# Reshaping a minibinder for a DUF86 protein

The binder covers a stretch of helices and adjoining loops, mixing hydrophobic and polar side chains, on a DUF86 domain-containing protein from Pseudomonadota. All structures and binding changes here are computed, and none is confirmed by measurement.

Target: MKRAELRIPEYIAHILEAIGRIAQYTEAMDEESFLRNILVQDAVIRNIEVIGEAACNIERASPAFIADHHGTPWSTMIAMRNRVSHGYMTINFSLVWKTLQNDLPALAKPIRALRDHG

Starting binder: MTDEEIIALFEEEKEEFKKAKKELSPEEFEDYKSTSKSFMLAFNVPPNADEKRIKKYEKVYEELIKP

Modelled complex:
């Protein structure tokens, strides 16, 4: 086992922690307040970067781990990090808001399963 | 980003969808598709895109990820 593979549980925890922080930061908001709050927008984007970076680290540490868990949206998480790193001036925050409300919990489910089983 | 560049990014997901479908229940796969679509649109569709353009990309993405 490579030394980098020993850190995979840590990277999984980073993803879940970042998802939790996003939920916490936006819990008391509605779309209108989110769109006015650049500080919270920046904090959300920072945590999406954390999610994607952790996914990149898992892929680098163990391509086999990724291949064993295709039910987790690895490519989605990695793509988000690449987009944010190269220009979040192109981010559609109205769509981000809807994504956070409708899909963030669904992202967390497979990641929790990885931590519990893996 | 141009429409063509956005569509090319969407096409990269097709093989991942096929793999995920094999591992997931129908309900889990619907969640997977919804999550992937939502994030890809939020981070790749320009912030000045009107509702027509957003719906166009939604349809393109949905067609690309069909089995």
């Amino acid at each position: 086992m490579k030394r980098a593979e020993l850190r995979i549980p840590e990277y999984i925890a980073h993803i879940l922690e970042a998802i939790g922080r996003i939920a916490q930061y936006t819990e008391a908001m509605d779309e209108e307040s989110f769109l006015r709050n650049i500080l919270v927008q920046d904090a959300v984007i920072r945590n999406i970067e954390v999610i994607g970076e952790a996914a990149c680290n898992i892929e680098r540490a163990s391509p086999a781990f990724i291949a064993d868990h295709h039910g987790t949206p690895w490519s989605t998480m990695i793509a988000m990090r690449n987009r944010v790193s190269h220009g979040y001036m192109t981010i559609n925050f109205s769509l981000v808001w809807k994504t956070l409300q409708n899909d963030l919990p669904a992202l967390a489910k497979p990641i929790r399963a990885l931590r519990d089983h893996g | 980003m141009t429409d063509e560049e956005i569509i090319a990014l969407f096409e990269e997901e097709k093989e991942e969808f096929k793999k995920a479908k094999k591992e997931l229940s129908p309900e889990e796969f619907e969640d997977y598709k919804s999550t992937s679509k939502s994030f890809m649109l939020a981070f790749n569709v320009p912030p000045n895109a009107d509702e027509k353009r957003i719906k166009k990309y939604e349809k393109v993405y949905e067609e690309l990820i069909k089995p």

Replacements are always in the 67-residue binder. Each design modifies the reference, the best design so far.

## A42->G, P47->F, I54->V

What happens when A42, against target L95 and V96, P47, against target T90, and I54, against target L95, all change?

The design scores far below the reference. No reliable pose emerges, so contacts cannot explain why, though glycine may loosen helix 2.

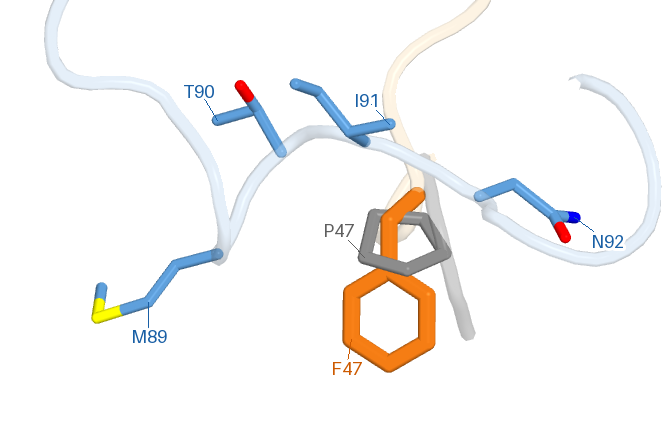
P47->F near target T90 and N92, with the old side chain gray, the new orange and target residues blue. Here and below, any dashes link polar atoms that lie close in one sampled model; only those that persist from model to model count as bonds in the text.

## K19->R, E23->D, A42->S

K19 and E23 touch target H70, E23 also hydrogen-bonds to the H70 and G71 backbone, and A42 meets target L95 and V96. How do similar residues fare?

Predicted binding is weaker. S42 adds hydrogen bonds to target L95 and T99, but the shorter D23 loses its backbone bonds, possibly the greater cost.

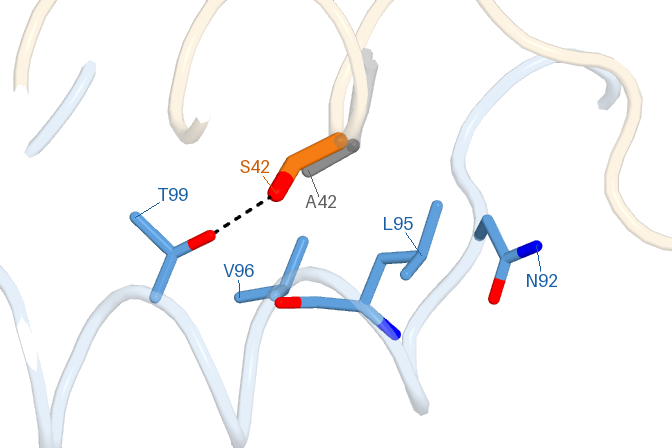
A42->S beside target L95, V96 and T99.

## E23->H, S36->T, A42->Q, I54->L

What follows from replacing E23 and S36, hydrogen-bonded to the target's H70–G71 backbone and T76 respectively, plus A42 and I54, both against target L95?

The replacements are predicted to destabilize the complex greatly. The binder's placement is uncertain, leaving the cause open.

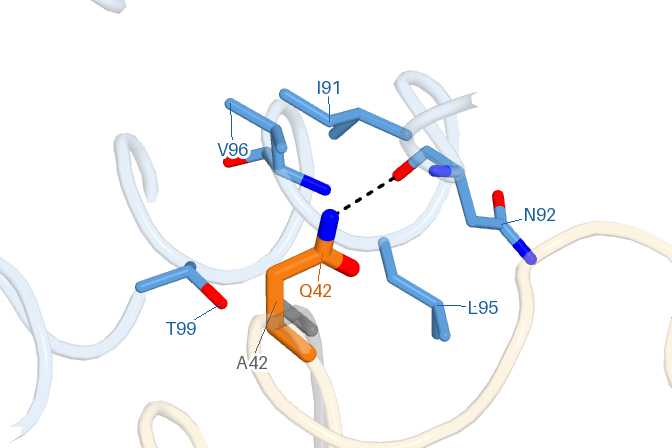
A42->Q near target L95 and V96.

## E13->Q, S34->K, S36->P

E13, S34 and S36 hydrogen-bond to target S75, D103 and T76 respectively. What does exchanging them do?

The design scores below the reference. Q13 keeps its bond and binder E16 gains some, but K34 and P36 merely touch their partners. Proline may also strain helix 2.

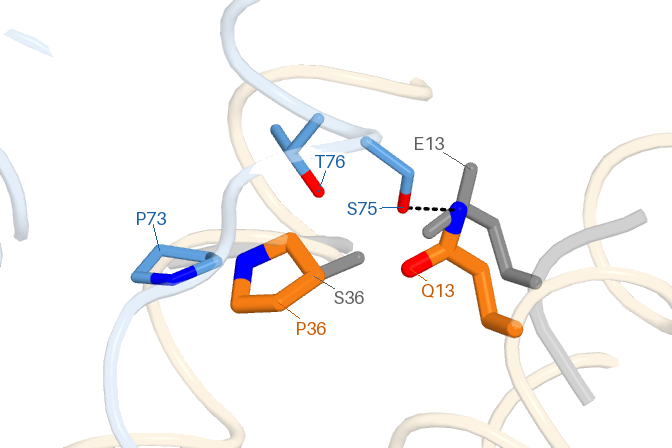
E13->Q and S36->P by target P73, S75 and T76.

## E16->D, A42->I, F43->A, P47->G

E16 grazes target H70 and S75, A42 meets target L95 and V96, F43 nestles among target residues including M80, R83 and I91, and P47 touches target T90. How does redistributing their bulk turn out?

Predicted binding is stronger, and this design becomes the reference. I42 reaches target M80 and T99 as well, A43 touches only target A79, and G47's backbone hydrogen-bonds to target T90. Fuller hydrophobic packing at 42 may offset the lost ring, though no replacement is isolated.

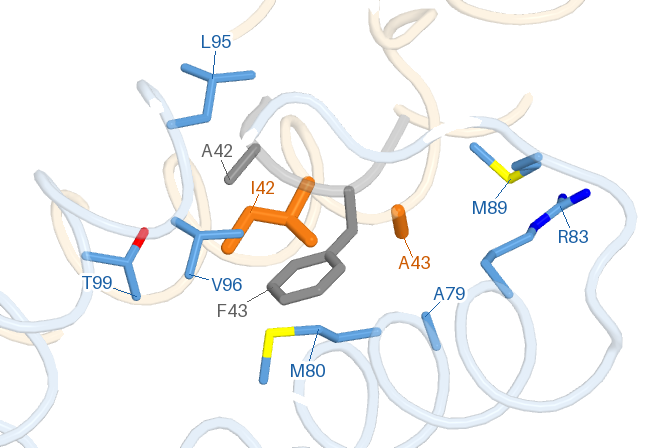
F43->A and A42->I near target A79, M80, L95 and V96.

## L9->R, Y32->F, N44->D, E58->K

L9 has no lasting contact, Y32 lies along target G71–P73, N44 brushes target R83, and E58 forms a salt bridge with target K98. What comes of replacing them?

This design scores far below the reference, without a dependable pose. Lysine at 58 could repel target K98, one of several possible causes.

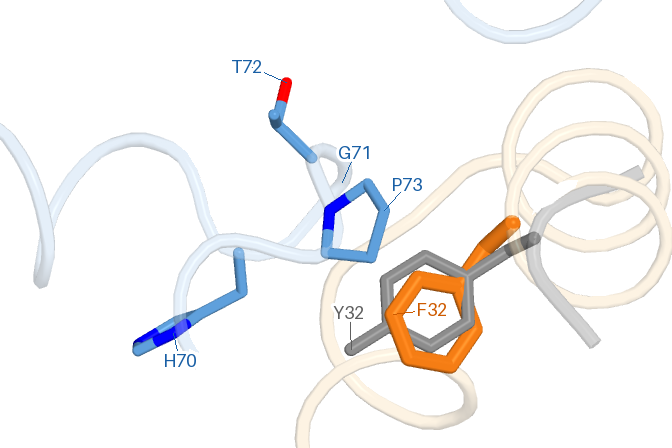
Y32->F laid onto the earlier pose, beside target G71, T72 and P73.

## E23->D, A49->E

What if E23, hydrogen-bonded to the target's H70–G71 backbone, shortens while A49, grazing target N92, becomes acidic?

The pair is predicted to diminish binding. E49 still only grazes its neighbor, and D23 again loses the backbone bonds, suggesting that glutamate's reach matters.

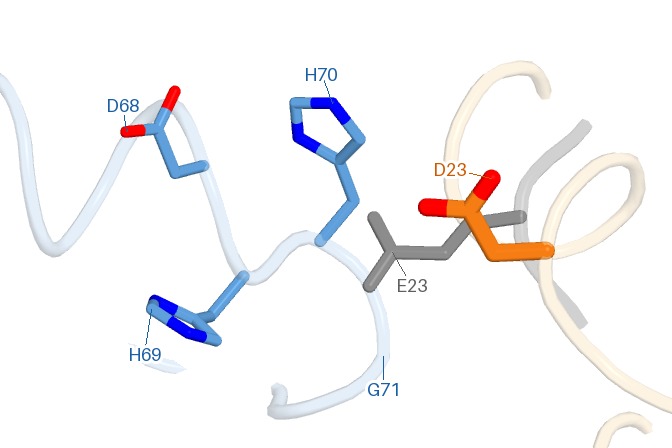
E23->D facing target H70 and G71.

## E13->L, T35->I, A43->M

E13 contacts target S75 and T76, T35 meets target D103, and A43 touches target A79. How do hydrophobic replacements compare?

They are predicted to stabilize the complex and pass into the reference. L13 rests on target T76, I35 extends to target P73, A106 and L107, and M43 adds target M80 and R83. Burying more nonpolar surface probably outweighs the lost hydrogen bonds.

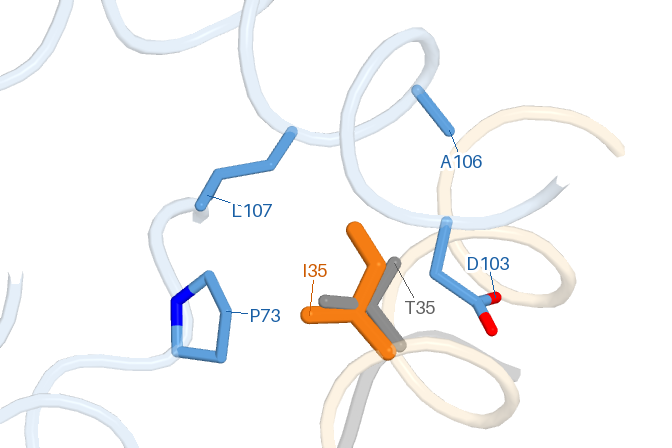
T35->I among target P73, D103, A106 and L107.

## K22->E, N48->D, E62->K

None of these three binder residues steadily touches the target. What does changing their charges do?

The design scores above the reference and takes its place. Only D48 even brushes the target, at N92, so the contacts do not account for the gain.

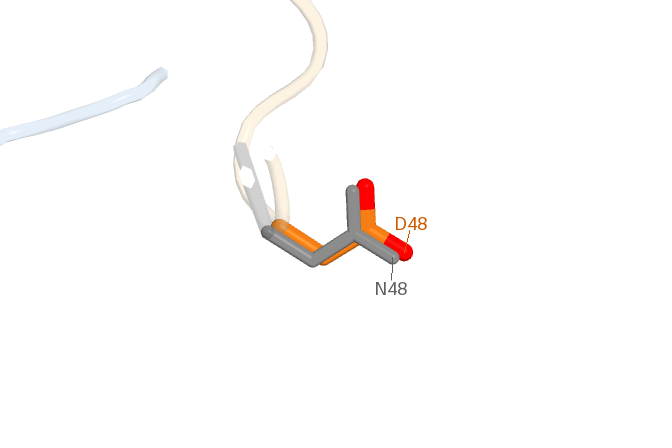
N48->D, with no target residue close enough to draw.

## E12->Q, L13->F, L24->Q, Y32->F

E12 touches target S75, L13 target T76, L24 target G71, and Y32 target G71–P73. What is the effect of replacing all four?

Predicted binding is much weaker. Q12 loses its contact while the others keep their partners, which explains little of so large a drop.

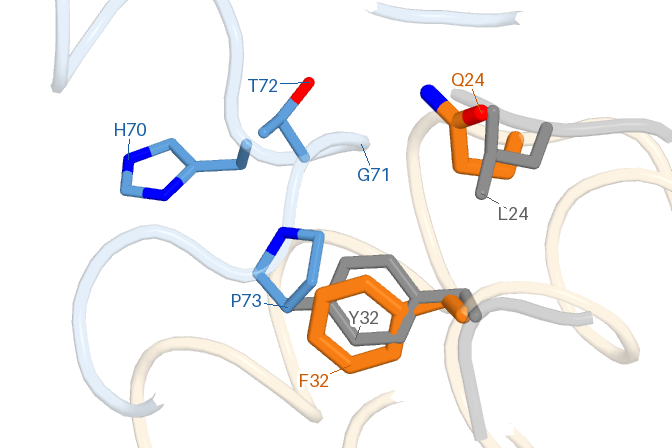
Y32->F and L24->Q along target H70–P73.

## S38->N, F39->R, I42->L, P46->T

S38 and P46 hydrogen-bond to target D103 and N92 respectively, while F39 and I42 share target M80 and T99. How does this set fare?

It scores far below the reference and yields no trustworthy pose. Arginine's charge plausibly clashes with the hydrophobic site F39 occupied.

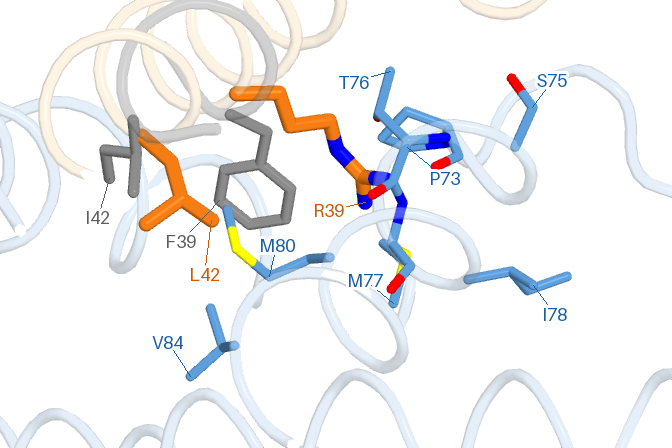
F39->R and I42->L laid onto the earlier pose, near target T76, M77 and M80.

## L9->I, S34->K, S36->K, I42->A

L9 skims target A79, S34 hydrogen-bonds to target D103, S36 skims target P73 and T76, and I42 covers target M80, L95, V96 and T99. Where do these replacements lead?

They are predicted to diminish binding sharply. K36 hydrogen-bonds to target S75 and T76, but K34 loses its bond and A42 no longer reaches target M80 or T99, probably leaving a gap.

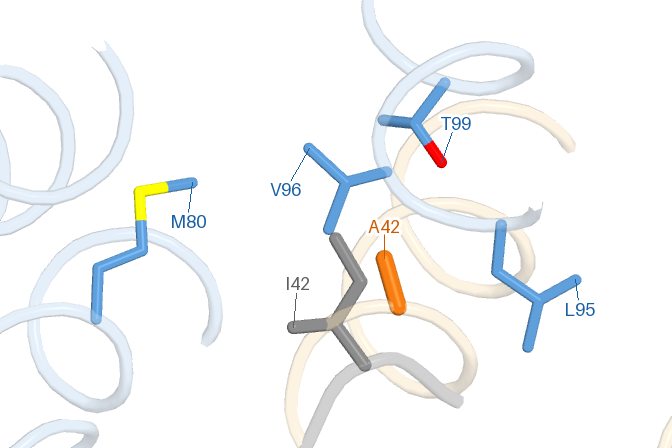
I42->A opposite target M80, L95, V96 and T99.

## Y32->Q, S34->P

What happens without Y32's ring on target G71–P73 and S34's hydrogen bond to target D103?

Predicted binding is far weaker. Q32 hardly meets the loop, P34 has no stable contact, and binder I35 loses target P73. Lost ring packing and a proline-distorted helix could both contribute.

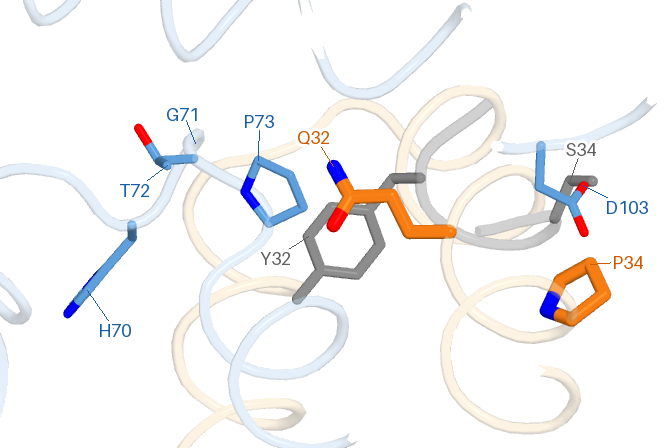
Y32->Q and S34->P with target G71, P73 and D103.

## D16->E, I35->L, F39->A, G47->Q

D16 and G47 hydrogen-bond to target S75 and N92 respectively, I35 spans target P73 to L107, and F39 sits among target T76, M77, M80, T99 and L104. What does resizing them do?

The design scores far below the reference. E16 and L35 retain most contacts and Q47 trades its bond for packing, but A39 keeps only target M80. That emptied site is the likeliest cause.

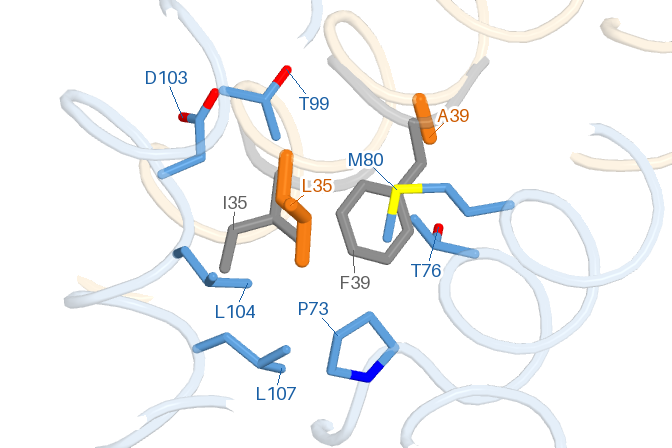
I35->L and F39->A near target T76, M80, D103 and L107.

## L13->H, E23->N, G47->S

L13 rests on target T76, while E23 and G47 hydrogen-bond to target H70 and N92 respectively. How do these polar replacements compare?

They are predicted to destabilize the complex markedly. H13 gains a bond to target S75, but N23 loses its own, and binder positions 46, 47 and 49 all lose theirs to target N92. Both loop anchors seem to suffer.

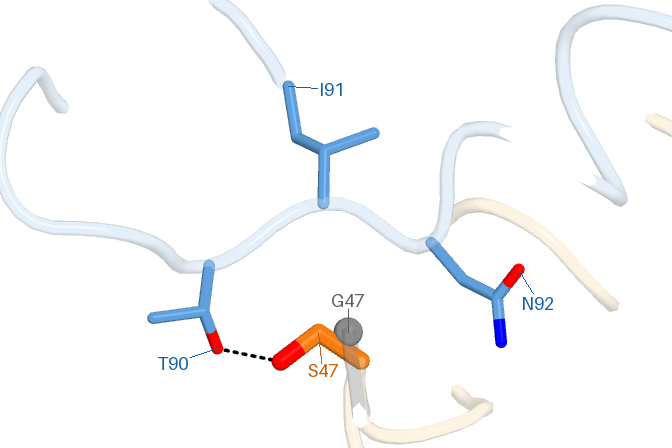
G47->S beside target T90, I91 and N92.

## F10->V, I54->V

F10 makes no persistent target contact, and I54 leans on target L95. What does trimming both do?

The pair is predicted to boost binding, giving a new reference. V54 still meets target L95 and V10 stays off the interface. No added contact explains the gain, which may arise within the binder.

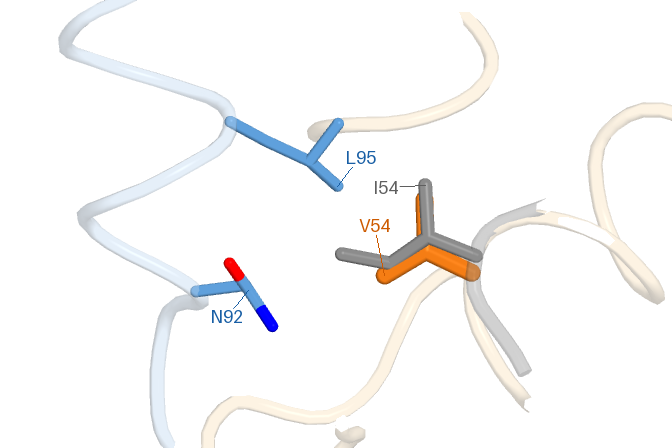
I54->V near target N92 and L95.

## S34->Q, I42->L, G47->A

S34 hydrogen-bonds to target D103, I42 covers target M80, L95, V96 and T99, and G47's backbone bonds to target T90. How does this combination fare?

It scores about level with the reference, which stays. Q34 loses its bond and L42 loses target T99, while A47 adds a backbone bond to target N92, perhaps compensating.

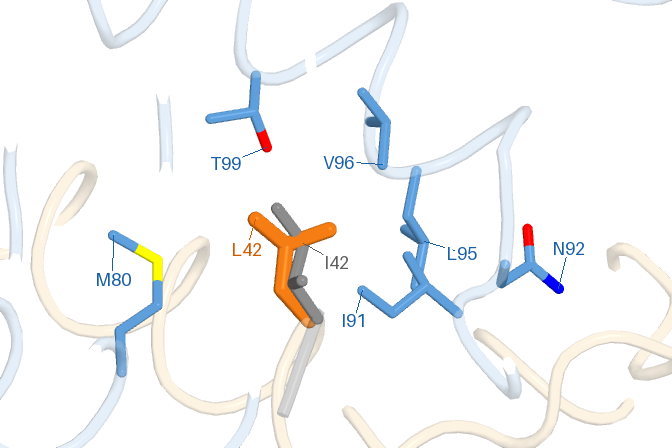
I42->L among target M80, L95, V96 and T99.

## The resulting binder

The best design is the one completed by F10->V and I54->V. It scores far above the start, with a confidently predicted interface.

Final binder: MTDEEIIALVEELKEDFKKAKEELSPEEFEDYKSISKSFMLIMNVPGDADEKRVKKYEKVYKELIKP

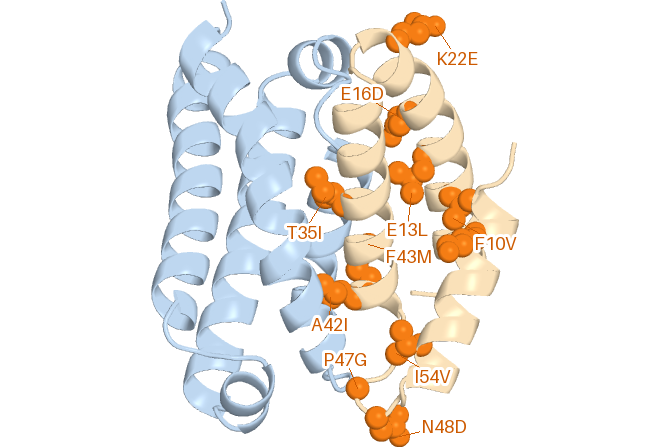
The final complex, with the target pale blue, the binder pale orange and changed side chains as orange spheres.

## What the target wants

The predictions favor a hydrophobic face on binder helix 2: I35 against target P73, A106 and L107, aromatic F39 against target M77, M80 and L104, isoleucine or perhaps leucine at 42 against target L95 and V96, and M43 against target A79 and M80. Nearby, binder L13 covers target T76, and V54 meets target L95.

At the edges, they favor binder E23 reaching the target's H70–G71 backbone, Y32 along target G71–P73, D16 bonding to target S75, and S38 and, less strictly, S34 bonding to target D103. Glycine or alanine at 47 suits backbone bonding to target T90 and N92.

They disfavor designs with a small or charged residue at 39, a small or polar one at 42, proline within helix 2, or replacements of E23 or Y32. Since replacements always come in groups, each single-position preference remains an inference.